Mutating a nanobody against a LuxR-type helix-turn-helix protein

The starting design was a 121-residue nanobody modeled against an HTH luxR-type domain-containing protein from Actinomycetes. Every structure and outcome here came from computation, with nothing measured. Numbering runs sequentially along each chain rather than by an antibody scheme.

Target: MQGSSARLTEQELNVARLAREGLTNRDIGARLFISARTAEYHLRKVFTKLGIRGRAELKTALAELDSEAR

Starting nanobody: QVQLVESGGGLVQAGGSLRLSCAASGFTGPIYRMRWYRQAPGKEREWVAAIFVGSGDTYYADSVKGRFTISRDNAKNTVYLQMNSLKPEDTAVYYCNVLSISSEGWVHNYWGQGTQVTVSA

A model of the two together, with the target as the first chain:
């Protein structure tokens, strides 16, 4: 039972929410005053921490995280 | 004590079927996602399939789509992998993986010990 634990940082959550809304990495970067590359980096961390493979699963993952974490 | 108990592995001829089970117990927080991975000799561990516990949404690696089905027993924390039309390249140790959520938004990741699947030509 080797486990690991992770939590989204505030910036990761901000990036994830915008990605859920359909913004590209470029649009996310413009909104948050970071580069598209930095937005991509944050999203990769989000995907790893939430155990998902990409944007297609993000809406469901965030909804389940919110319903359990409150 | 978190426990993941995998079962259902074995030896099967190509074209055959096996059903793997993973029973999860001892979790204090809700399980949010259950996944199957596999590792063939000399290769890196690869993702096979996943299911979200809440929504029931399922996802598959391209190599297994149409042949493998992930499902869950609603009454208990048990996930299944139905493997049909098995090929020799499906030979691997199959690992159960469980993600749970704590009240502060932490995601906890747990692995089983694996069950061997061998598909003979």

The nanobody's CDR3 lay along the target's N-terminal strand, pairing backbones with Ser4 and Ala6. CDR1 hydrogen-bonded to the backbone of target Leu50 and Gly51, while CDR2 rested against the helix bearing Glu57 and Glu64. Each new design was built on the best so far, the incumbent, and compared with it.

When R33Q/N109Y was modeled, the complex was severely destabilized. Binder Arg33 had formed a salt bridge with target Glu57 and a hydrogen bond to the Gly51 backbone, while binder Asn109 had paired with Ser4. Glutamine removed the charge and tyrosine added bulk, but with no reliable pose, their effects could not be separated.

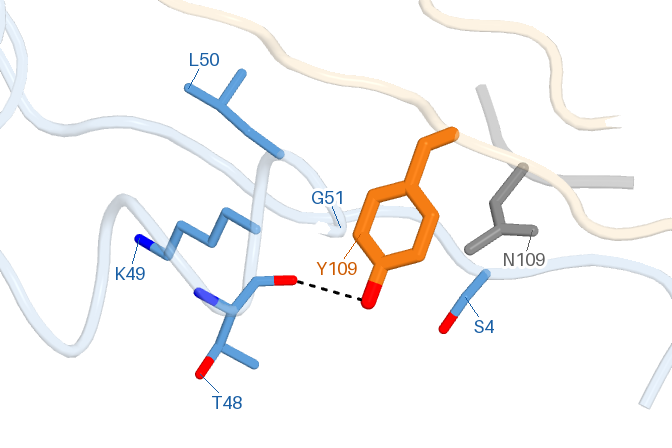
N109Y near target Ser4, Lys49 and Leu50, with the old side chain gray, the new one orange and target residues blue. In every panel, a dashed line is a polar contact in that particular model; the text follows the consensus of the predictions, so the two can differ.

N109Y alone was predicted to reduce affinity sharply, so it could have accounted for the previous result. Asn109 had bonded to target Ser4 through its backbone, which tyrosine also has, yet no dependable pose emerged. The ring perhaps crowded the paired strands.

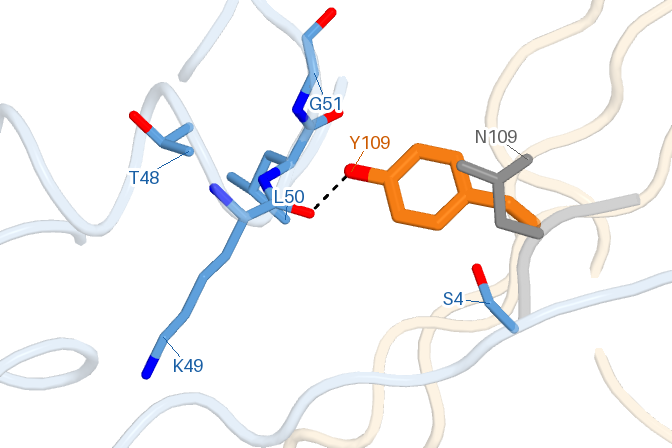
N109Y beside target Ser4 and Thr48 to Gly51.

Carrying V107G/Y110W, the nanobody was predicted to be a much weaker binder, and its placement became uncertain. Val107 had paired with the backbone of target Ala6, and Tyr110 had lain against Met1. Glycine tends to loosen strands and tryptophan needs extra room, so either could have been responsible.

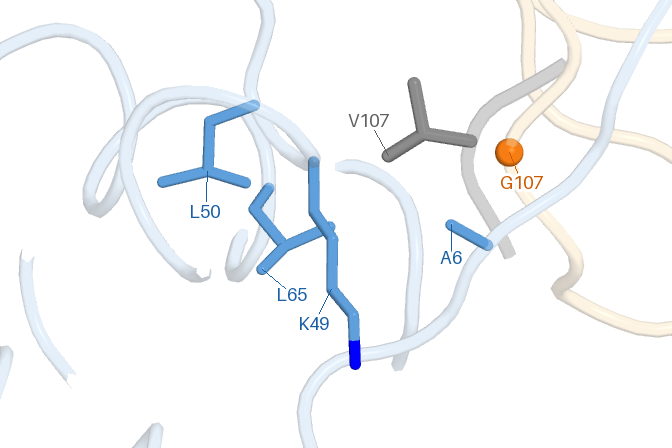
V107G, laid onto the earlier pose, near target Ala6, Leu50 and Leu65.

When F52I/S55D was modeled, the complex was greatly destabilized, with no convincing pose. Binder Phe52 had covered target Ile52, Glu57, Thr60, Ala61 and Glu64, and Ser55 had made a backbone hydrogen bond to Glu64. Losing the broad ring or bringing a negative charge near that glutamate might each have hurt.

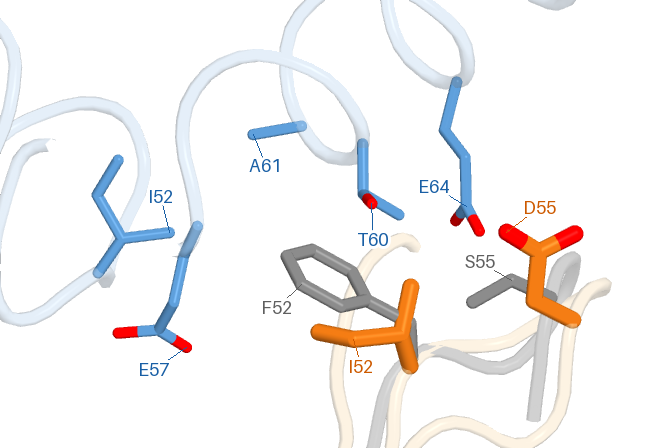
F52I/S55D, laid onto the earlier pose, facing target Ile52, Glu57, Ala61 and Glu64.

S102N/H108S was predicted to reduce affinity relative to the incumbent. Binder position 102 only grazed the target before and after. Ser108 retained the histidine's hydrogen bond to target Ser5 but not its packing, and binder Phe52 lost touch with target Ile52. Thinner packing was a plausible cause.

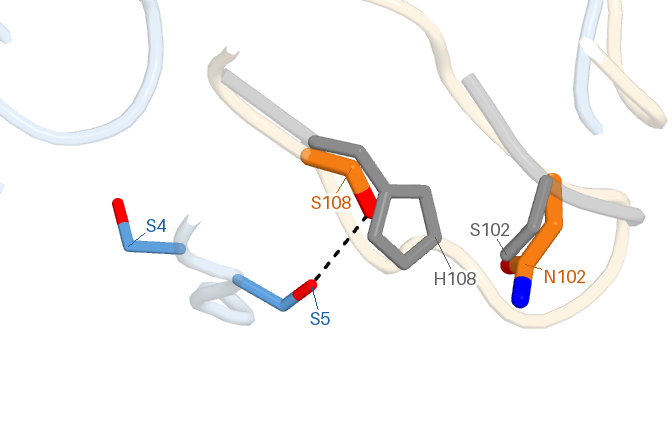
S102N/H108S, with target Ser4 and Ser5.

With W106Q, the nanobody was expected to bind far more weakly and had no trustworthy pose. Trp106 had stretched across target Ser5, Ala6 and Arg7, a surface that a slender, polar glutamine presumably could not cover.

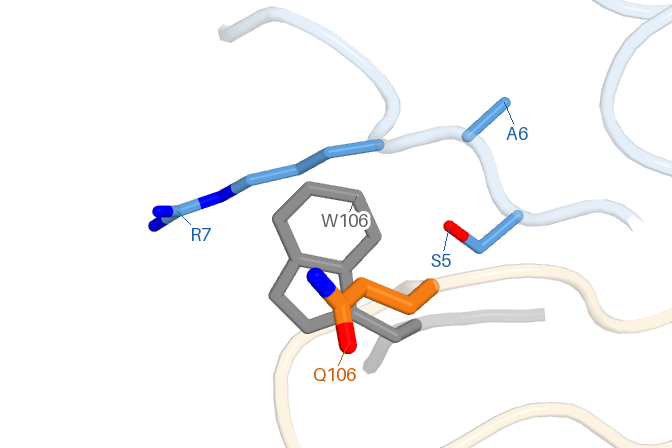
W106Q against target Ser5, Ala6 and Arg7.

Modeling D57G/H108K left the complex much less stable and its arrangement unresolved. Binder Asp57 had only brushed target Thr60, whereas His108 had packed on and hydrogen-bonded to Ser5. Replacing that ring with a flexible lysine may have mattered, though the glycine could also have loosened CDR2.

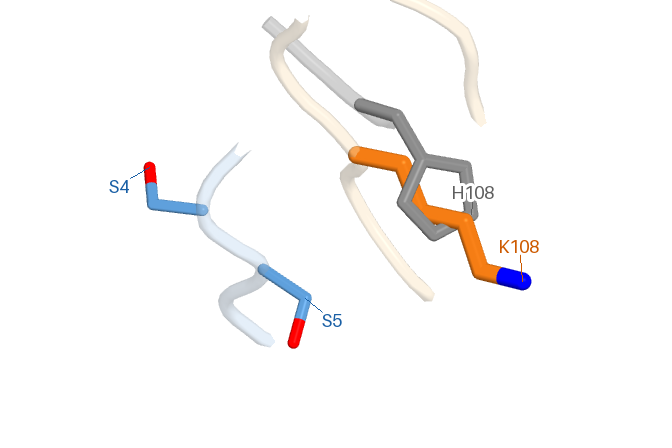
H108K next to target Ser4 and Ser5.

W106I was expected to cut affinity steeply, again without a credible pose. Since hydrophobic isoleucine fared like glutamine, target Ser5 to Arg7 seemed to need the broad, flat face of tryptophan.

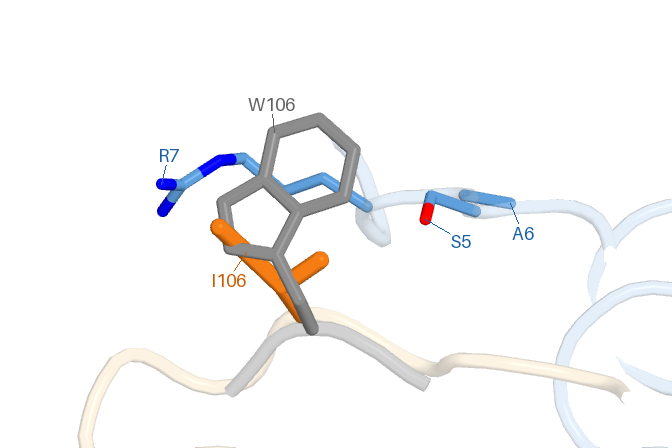
W106I against target Ser5, Ala6 and Arg7.

Carrying G54K, the nanobody was predicted to be a stronger binder than the incumbent. Gly54 in CDR2 had offered only a backbone hydrogen bond to target Glu64. Lysine packed along Glu64, hydrogen-bonded to Ser67 and formed a salt bridge with Glu68, suggesting that a long, positive side chain suited this acidic helix. This design became the incumbent.

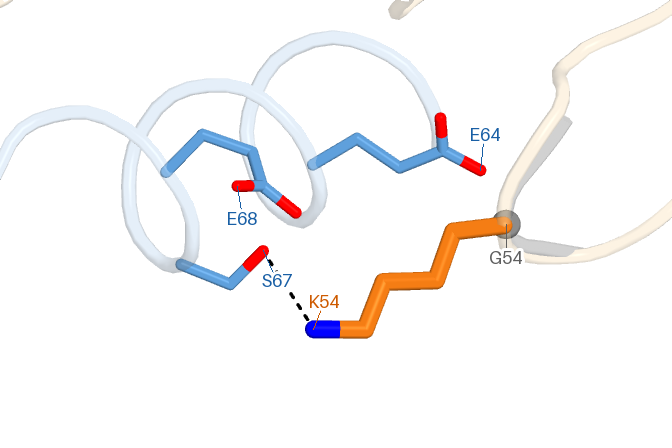
G54K alongside target Glu64, Ser67 and Glu68.

When R33I was modeled, the complex was strongly destabilized. Isoleucine merely skimmed target Leu50 and Ile52, giving up arginine's salt bridge to Glu57 and hydrogen bond to Gly51. Binder Phe52 also lost its packing on target Ile52 and Glu57. New CDR2 contacts with target Thr60 and Ser67 apparently could not replace the charged anchor.

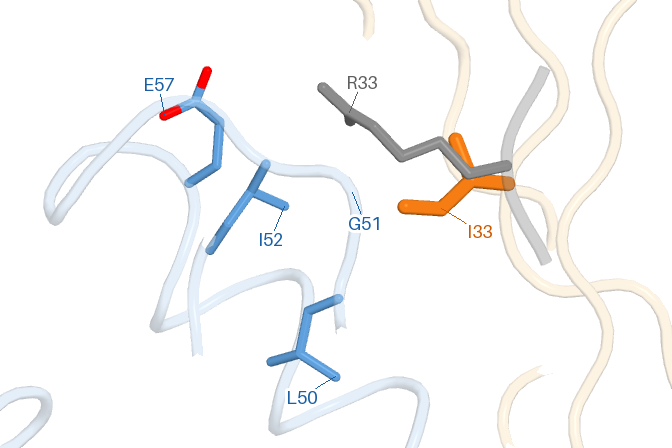
R33I among target Leu50, Gly51, Ile52 and Glu57.

L99M/Y110K was predicted to lower affinity greatly, and no clear pose remained. Leu99 had lightly touched target Leu50 and Gly51, and in the incumbent Tyr110 rested on Gly3. Both replacements were more flexible and may have supported CDR3 poorly, but neither was tested alone.

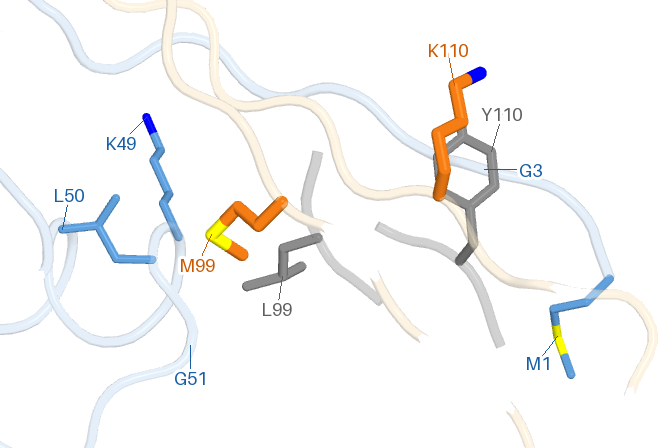
L99M/Y110K near target Met1, Gly3, Leu50 and Gly51.

With S103R/E104G, the nanobody was predicted to bind more tightly. The contacts did not explain why: binder position 103 made no lasting contact either way, position 104 kept its backbone hydrogen bond to target Arg7, and binder Lys54 lost its salt bridge to Glu68. The pair joined G54K in the new incumbent.

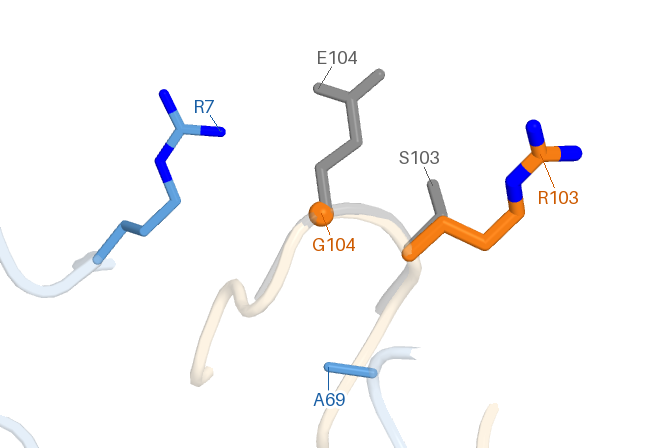
S103R/E104G, with target Arg7 and Ala69.

When Y59L was modeled, the complex was essentially unaffected. Leucine packed on target Glu57 as tyrosine had and also reached Arg53, while binder Arg35 lost packing on Gly51. This CDR2 position appeared not to require a ring, but the incumbent was kept.

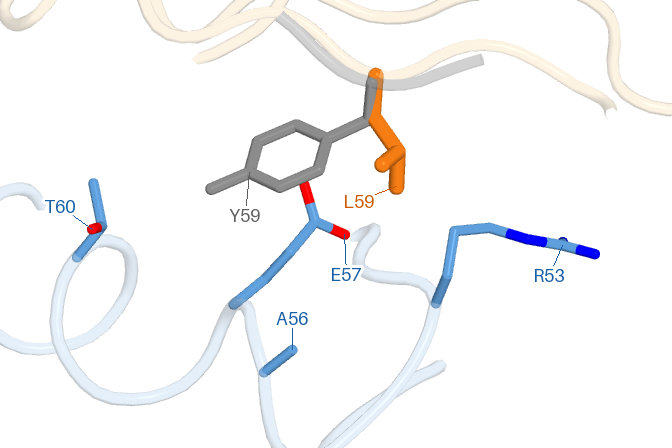
Y59L facing target Arg53, Glu57 and Thr60.

G104E/H108Y was predicted to weaken binding. The restored Glu104 kept the backbone hydrogen bond to target Arg7, while Tyr108 packed on Ser5 without histidine's hydrogen bond. The cost could have come from that missing bond, from undoing the glycine, or both.

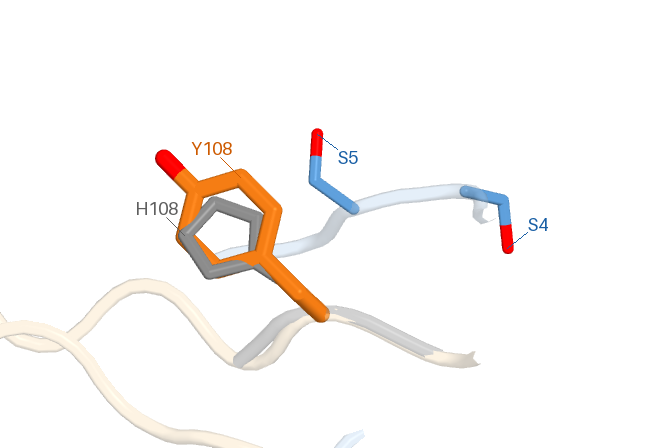
H108Y next to target Ser4 and Ser5.

Carrying I101Y/G105T, the nanobody was expected to be a far weaker binder, despite new contacts. Tyr101 kept isoleucine's packing on target Leu65 and Glu68, reached Leu50 and hydrogen-bonded to Glu64. Thr105 bonded to the backbone of target Leu8 and packed on Leu13. However, binder Tyr32 traded its hold on Leu50 for Glu68, and binder Pro30 lost Glu68. The larger residue at 101 may have displaced CDR1, though neither mutation was isolated.

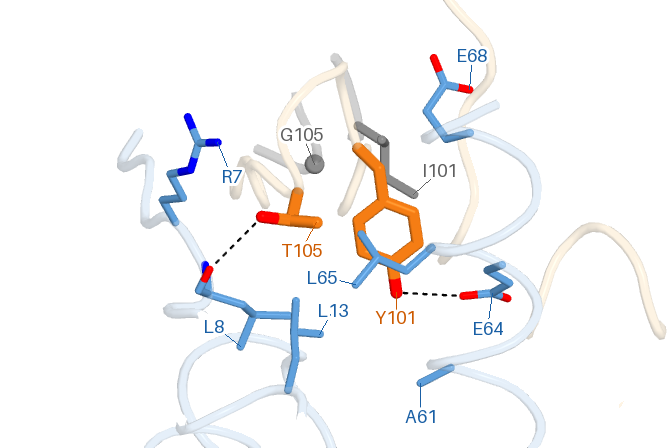
I101Y/G105T among target Leu8, Leu13, Glu64, Leu65 and Glu68.

When G105Y was modeled, the complex was greatly stabilized. Gly105 had made only glancing contacts. Tyrosine packed on target Leu13, Leu65, Asp66, Ala69 and Arg70, hydrogen-bonded to Arg17 and Asp66, and paired backbones with Leu8 and Ala69. Binder Gly104 also gained a backbone bond to Ala69. The ring seemed to fill a hydrophobic space between helices, with its hydroxyl suiting the charged rim. This design became the incumbent.

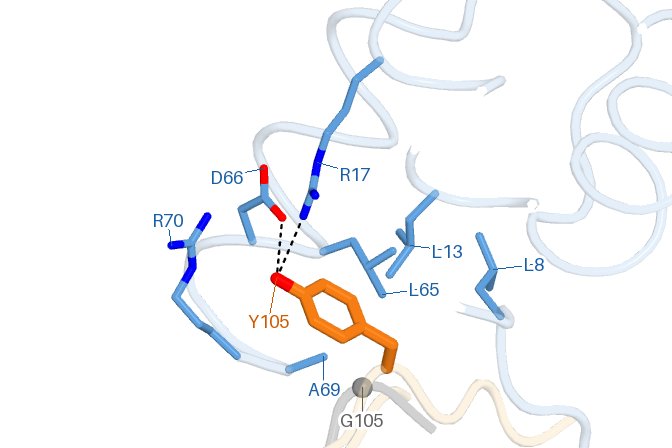
G105Y surrounded by target Leu8, Leu13, Arg17, Leu65, Asp66 and Ala69.

V107E was predicted to reduce affinity drastically, leaving no reliable pose. Valine favors strands and had paired with target Ala6. Glutamate, like the earlier glycine, suits strands less well, and its charge was probably unwelcome near target Leu50 and Leu65.

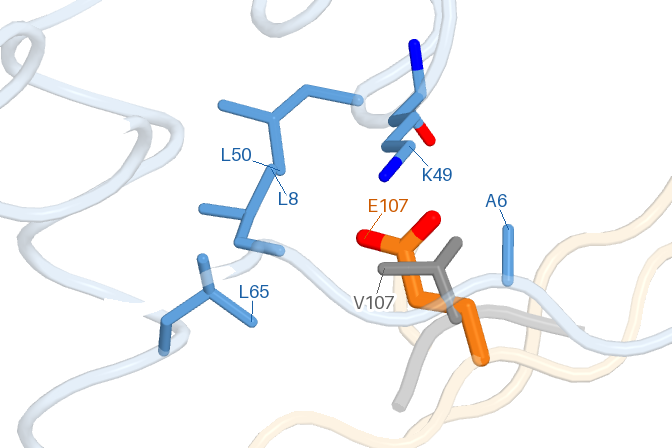
V107E near target Ala6, Leu8, Leu50 and Leu65.

The best design overall carried G54K/S103R/E104G/G105Y. It had a confidently modeled interface and was predicted to bind far better than the starting nanobody.

Final nanobody: QVQLVESGGGLVQAGGSLRLSCAASGFTGPIYRMRWYRQAPGKEREWVAAIFVKSGDTYYADSVKGRFTISRDNAKNTVYLQMNSLKPEDTAVYYCNVLSISRGYWVHNYWGQGTQVTVSA

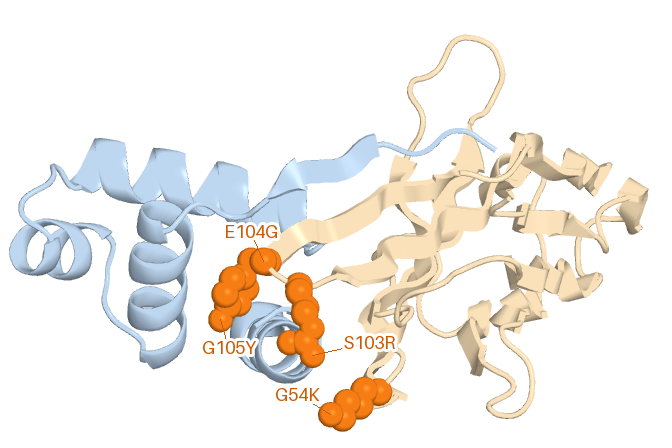
The final complex, with the target pale blue, the binder pale orange and side chains that differ from the start as orange spheres.

For this target, the predictions favored a CDR3 paired with the N-terminal strand and anchored by aromatic side chains: binder Tyr105 between target Leu13 and Leu65, and Trp106 across Ser5 to Arg7. They also favored strand-forming Val107, compact Asn109 and, less certainly, a histidine at 108 that both packed on and bonded to Ser5. Binder Arg103 and Gly104 helped as a pair, for unclear reasons.

Along the acidic helix, the models preferred long, positive side chains, with binder Arg33 bridging to target Glu57 and Lys54 lying on Glu64, although the lysine's salt bridge did not persist. Binder Tyr32 and Phe52 supplied broad packing, while position 59 accepted tyrosine or leucine. The predictions argued against removing the charge at 33, shrinking 106, placing an acid at 107 or adding bulk at 109, and they showed that extra contacts need not help when existing ones are displaced.